# Fitting a minibinder to bleomycin resistance protein

How does a small protein grip a surface that is part greasy and part charged? The site considered here, on a bacterial bleomycin resistance protein, is mostly helical, with nonpolar side chains and glycines lying beside acidic groups and an arginine. A binder has to cover the nonpolar parts while giving any charge it shields from water a suitable partner.

Target sequence: MSLRGSVHHIDLSVRDPRASLRFYETVLGFMGYVRVKPNDDPTVPAPPPGPGDTAYEFNIPAPLGGYHVSIGLVKARPGAPAHDRFNPGLHHLAFRATSREDVDGLHALLLRIGATILDAPAEYPQYSAGYYAVFFADPDGLKLEYVFKP

Starting binder, 75 residues: GKLTEEELRKFLEKEFKSDDKEKVRKAFVKFIKENAADDFSDEELSAMFNFLRSAFQKDKDKPGFKFMIRFIVED

Every structure and binding effect below comes from computation rather than measurement, so treat each as an informed guess.

Initially, the binder's helix 3 lies against target F30, E101, D102 and D104, while helix 4 meets T26, G29, F30, G32, G105, L109, R112 and I113. Several acidic binder residues gather around target R112. Each mutant is compared with the template, meaning the best design so far.

## F to Q at position 67

How does F67Q look for binding?

Prediction: Very poor; binding deteriorates sharply. In helix 4, the binder's F67 rests on target T26, G29, F30 and L109. Glutamine keeps G29 and F30 and hydrogen bonds to the F30 backbone, but loses T26 and L109. Binder F71 also leaves target I113, and binder D75 loses its salt bridge to R112. The hydrogen bond seems a poor trade for a broad nonpolar ring.

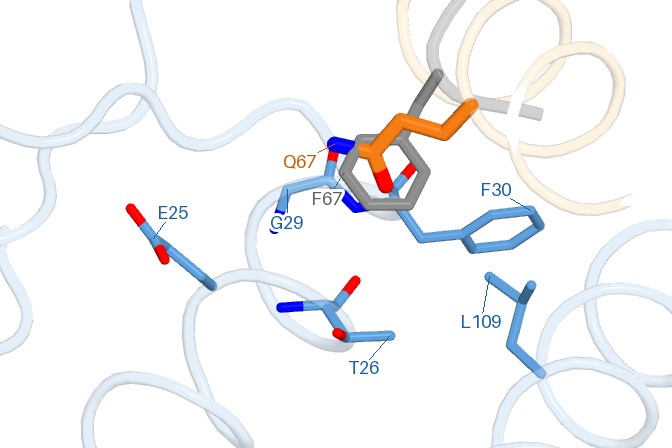
F67Q near target T26, G29, F30 and L109, with the old side chain gray, the new one orange and target residues blue. Only one of the repeated predictions is pictured each time, with dashes for its possible hydrogen bonds; the text follows the consensus of the predictions, so the two can differ.

## K to R at position 62

Does K62R outperform the template at binding?

Prediction: Yes, it outperforms. Neither side chain makes steady target contact from this binder loop. Nearby, binder K60 now packs against target T98 and binder D61 hydrogen bonds to it, while binder P63 leaves target G32. Arginine keeps the positive charge and may help indirectly by repositioning the loop. K62R joins the template.

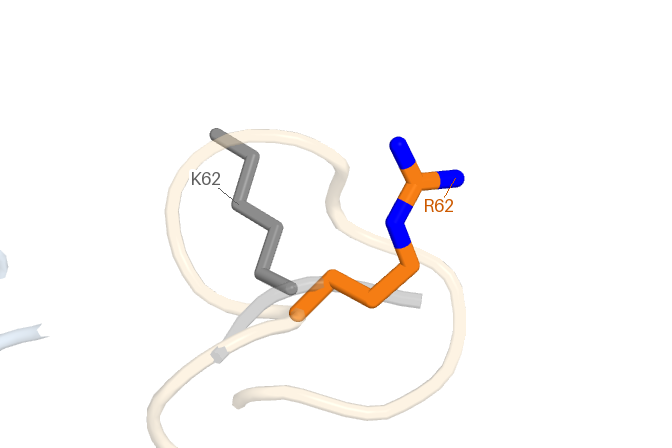
K62R, with no target residue near enough to draw.

## F to I at position 51

Is F51I better, worse or tied for binding?

Prediction: Much worse. From helix 3, the binder's F51 packs against target F30, E101 and D102. With isoleucine, no reliable binding arrangement emerges, so its contacts cannot be read. Nonpolar character alone is apparently insufficient: a shorter, branched side chain probably cannot match the ring's reach and flat face.

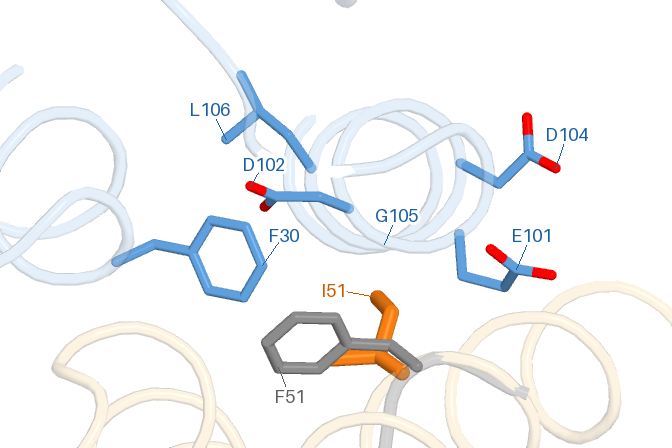
F51I laid onto the template's pose, near target F30, E101, D102 and G105.

## F to D at position 40

What is the binding outlook for F40D?

Prediction: Very poor, with a large decline. The binder's loop residue F40 lies against target R112. Aspartate keeps that contact and adds a salt bridge, but binder D39 loses its backbone hydrogen bond to R112 and binder E44 loses its salt bridge. Binder K60 also leaves T98, and new packing on target L111 and A108 does not compensate. Another acid may simply compete for an already well-partnered arginine.

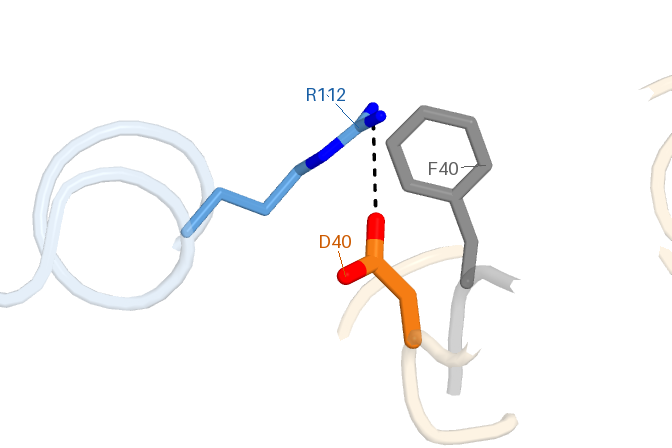
F40D beside target R112.

## D to Y at position 75

Does D75Y bind better than the template?

Prediction: No, they perform alike. In this template, the binder's last residue only grazes target R112. Tyrosine packs against it, as aromatic rings often do with arginine. A chain end may be too mobile for that contact to pay off, and the template keeps D75.

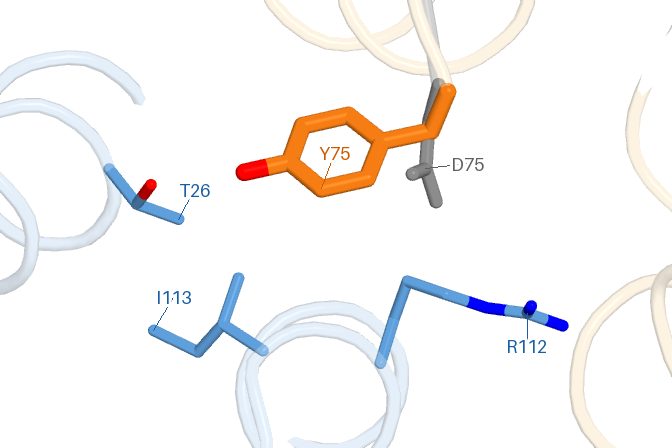
D75Y near target T26, R112 and I113.

## F to K at position 67

Which tag fits F67K for binding: better, worse or tie?

Prediction: Worse, by a wide margin. Lysine retains the ring's contacts with target T26 and F30 but loses G29 and L109. Binder D39 loses its hydrogen bond to R112, and binder R62 replaces K60 and D61 at target T98. Like glutamine, lysine fails to reach L109, suggesting that a slender, polar-tipped side chain cannot cover this patch.

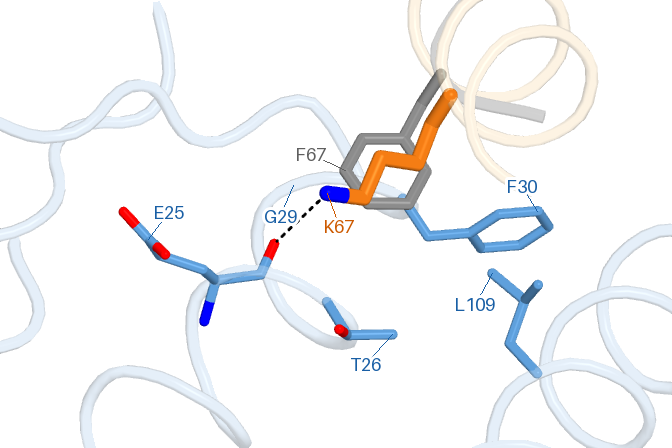
F67K near target T26, G29, F30 and L109.

## F to L at position 71

How does binding fare with F71L?

Prediction: Very badly; it falls steeply. The binder's F71, in helix 4, spans target L109, R112 and I113. Leucine keeps L109 and R112 but misses I113. Despite some new packing elsewhere, binder F51 leaves target E101, and binder K60 and D61 leave T98. The smaller side chain likely underfills this spot and lets the binder shift.

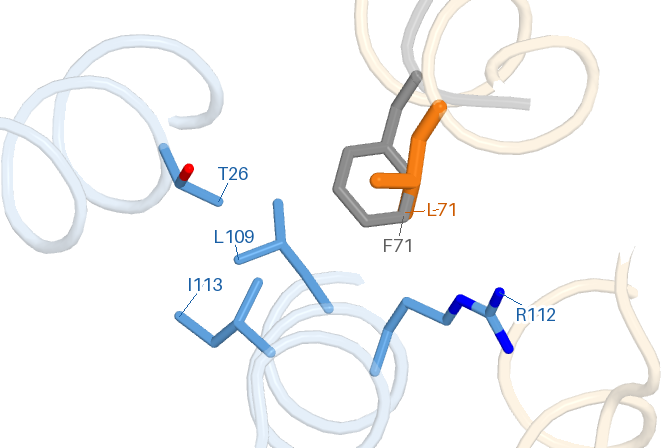
F71L near target T26, L109, R112 and I113.

## A to G at position 47

Does A47G beat the template at binding?

Prediction: Yes, it comes out ahead. In binder helix 3, A47 presses on target D104, whereas glycine only brushes D104, G105 and A108. Binder E44 gains packing on target L111, and binder F51 on G105, although K60 and D61 leave T98. Glycine usually destabilizes a helix, but removing the methyl group may let this one settle closer to the target. A47G joins K62R in the template.

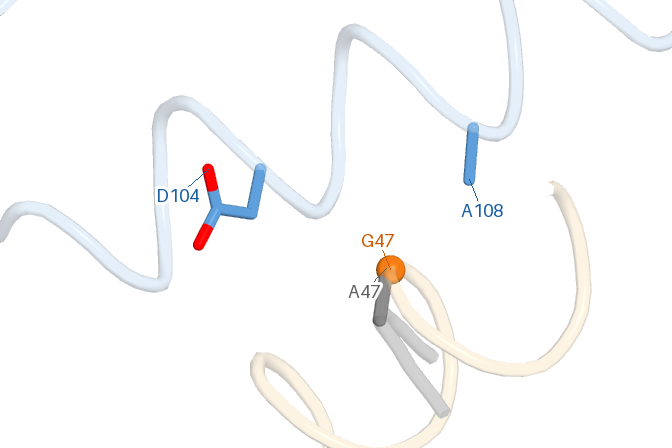
A47G beside target D104 and A108.

## E to D at position 44

Is E44D a better binder, a worse one or a tie?

Prediction: Worse. The binder's E44, in helix 3, packs against target L111 and R112 and forms a salt bridge with R112. Aspartate, one carbon shorter, keeps the bridge and the R112 packing but loses L111. Binder D38 also stops packing on R112. With the charge unchanged, lost reach is the likely cost.

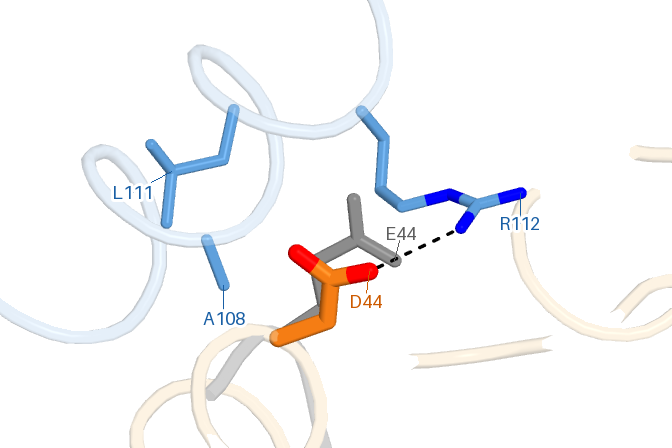
E44D near target A108, L111 and R112.

## F to K at position 51

How does F51K look for binding?

Prediction: Very poor; binding deteriorates greatly. The binder's F51 now covers target F30, E101, D102 and G105. Lysine might seem a natural partner for the acids, yet the mutant has no dependable docked position. The ring's shape and nonpolar surface probably matter more here than an opposite charge.

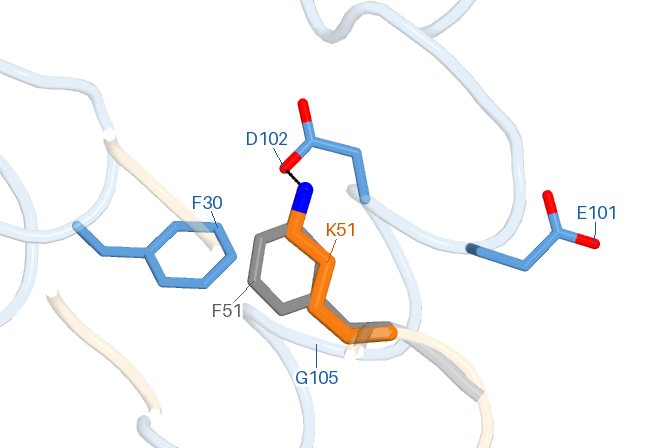
F51K near target F30, E101, D102 and G105.

## P to A at position 63

Does P63A outperform the template at binding?

Prediction: No, the two are level. In binder helix 4, proline and alanine both just skim target G32. Binder D61 regains packing and a hydrogen bond with target T98, but also approaches the like-charged D102. These effects may cancel, and P63 stays.

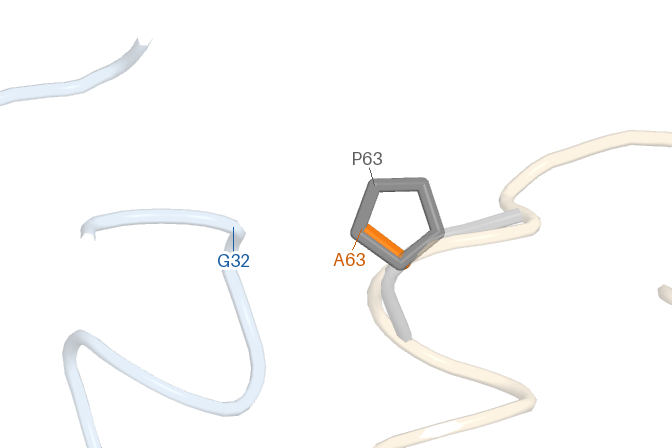
P63A beside target G32.

## N to L at position 50

For binding, does N50L rate better, worse or tie?

Prediction: Tie. The binder's N50, in helix 3, packs against target E101. Leucine meets D104 instead, and binder P63 gains contact with target G32. Moving from one acidic neighbor to another probably offers leucine little greasy surface to bury. N50 stays.

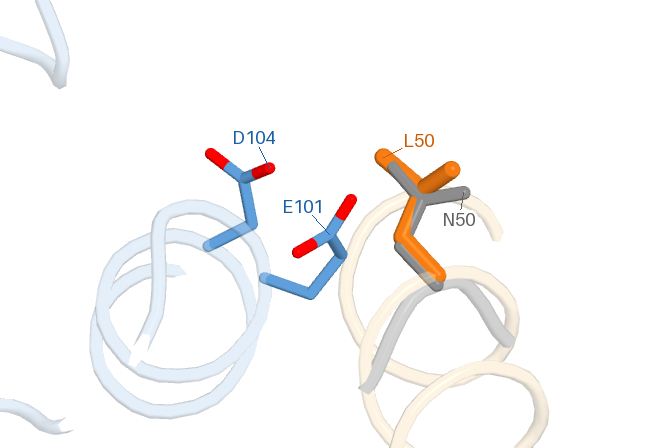
N50L near target E101 and D104.

## M to F at position 48

What does M48F do for binding?

Prediction: Little; binding is essentially unchanged. From binder helix 3, methionine makes only glancing contact with target A108 and L109, while phenylalanine packs against both. The chemistry looks well matched, and the contacts do not explain the lack of gain. M48 stays.

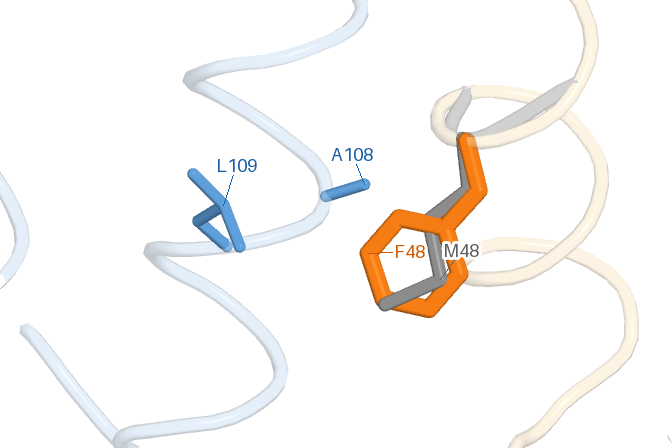
M48F beside target A108 and L109.

## K to Y at position 66

Does K66Y surpass the template at binding?

Prediction: No, they perform similarly. Neither residue holds a target contact from this spot in binder helix 4. Binder K60 and D61 return to target T98, with D61 again near the like-charged D102. Contact with T98 is apparently no guarantee of improvement. K66 stays.

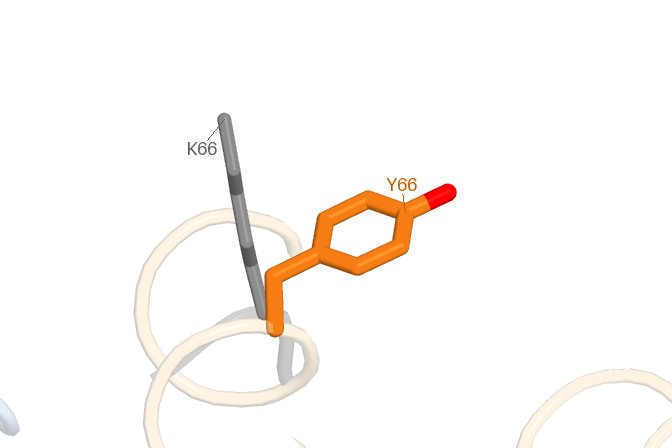
K66Y, with no target residue within drawing range.

## E to I at position 44

Better, worse or tie: where does E44I land for binding?

Prediction: Tie. Isoleucine preserves the packing on target L111 and R112 but cannot form glutamate's salt bridge. Binder D39 gains a bridge to R112, while binder D38 loses its bridge and packing there. Taken with E44D, this suggests that reaching L111 matters more than charge at position 44, at least when another acid can serve R112. E44 stays.

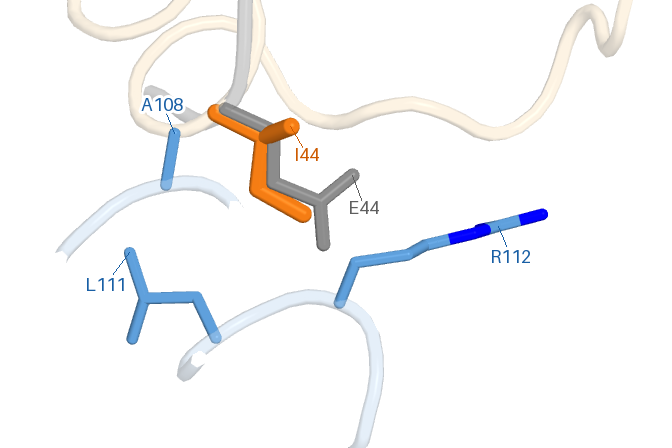
E44I near target A108, L111 and R112.

## F to E at position 51

How are the binding prospects for F51E?

Prediction: Very poor, with a steep drop. Glutamate keeps the ring's contacts with target F30 and G105, loses its packing on E101 and D102, and puts a negative charge near D102. Binder P63 gains contact with target G32. Repulsion probably contributes, but isoleucine and lysine also fare badly, so losing the ring is the likelier common cause.

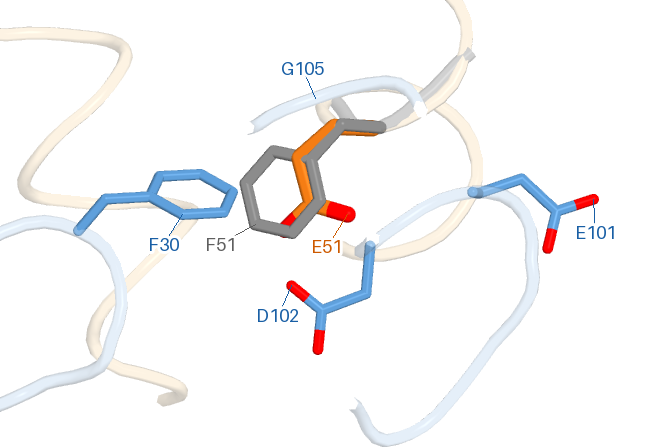
F51E near target F30, E101, D102 and G105.

## F to L at position 71, with G47 present

Does F71L outperform the template now that it carries A47G?

Prediction: No, it underperforms, though less severely than before. Where phenylalanine spans target L109, R112 and I113, leucine now touches only L109. Binder E43 gains packing on target H107 without making up the difference. Leucine misses I113 in both settings, supporting a need for the larger side chain.

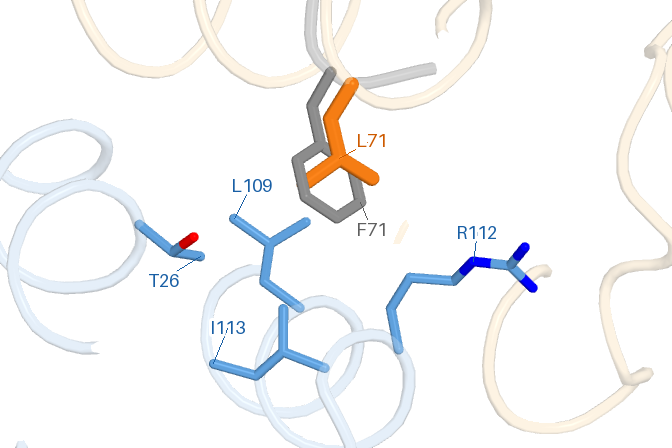
F71L in the G47 template, near target T26, L109, R112 and I113.

## D to G at position 38

Which describes D38G binding: better, worse or tie?

Prediction: Tie. The binder's loop residue D38 packs against target R112 and forms a salt bridge with it, whereas glycine hardly makes contact. The bridge may be worth little because it is exposed to water and binder E44 already pairs with R112. D38 stays.

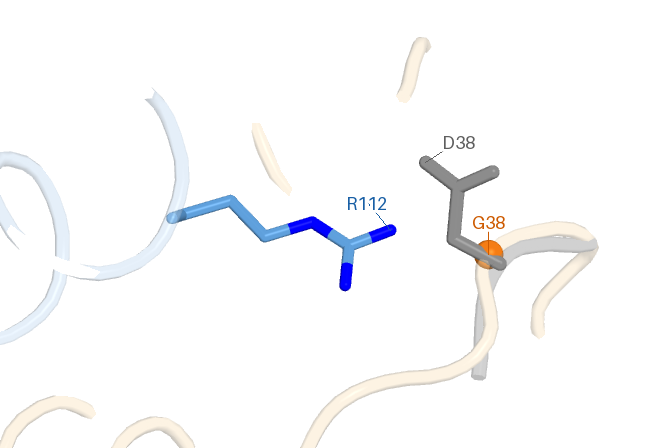
D38G beside target R112.

## The resulting design

The best design carries K62R and A47G. It is predicted to bind far better than the starting binder, and its interface is modelled with confidence.

Final sequence: GKLTEEELRKFLEKEFKSDDKEKVRKAFVKFIKENAADDFSDEELSGMFNFLRSAFQKDKDRPGFKFMIRFIVED

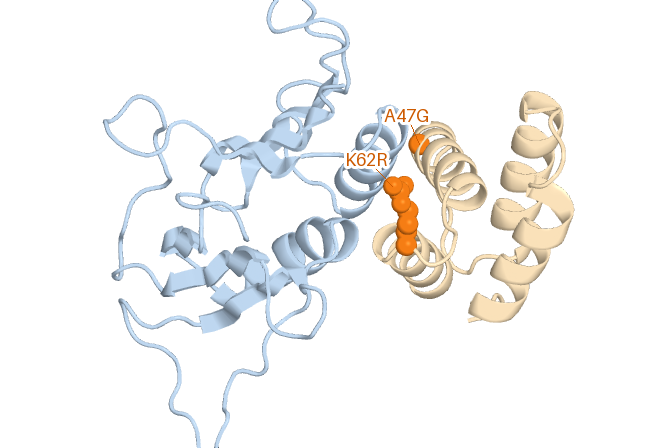
The final complex, with the target pale blue, the binder pale orange and the side chains at mutated positions 47 and 62 as orange spheres.

## What this target wants from a binder

The predictions favor large aromatic side chains on the binder: F51 over target F30, E101, D102 and G105; F67 over T26, G29, F30 and L109; and F71 over L109, R112 and I113. Binder M68 adds nonpolar contact with F30, G105 and L109, though it is untested by mutation.

Around target R112, they favor keeping binder F40, with an acidic partner for the arginine nearby. Position 44 appears to need a side chain that also reaches target L111, as glutamate and isoleucine do. Glycine is preferred to alanine at 47, facing the target helix, and arginine to lysine at 62, for reasons that seem indirect. Positions 38, 48, 50, 63, 66 and 75 each tolerate the substitution tried, without predicted gain.

The predictions argue against trading the rings at 51, 67 or 71 for smaller or polar side chains, shortening E44 to aspartate, or replacing F40 with yet another acid beside target R112.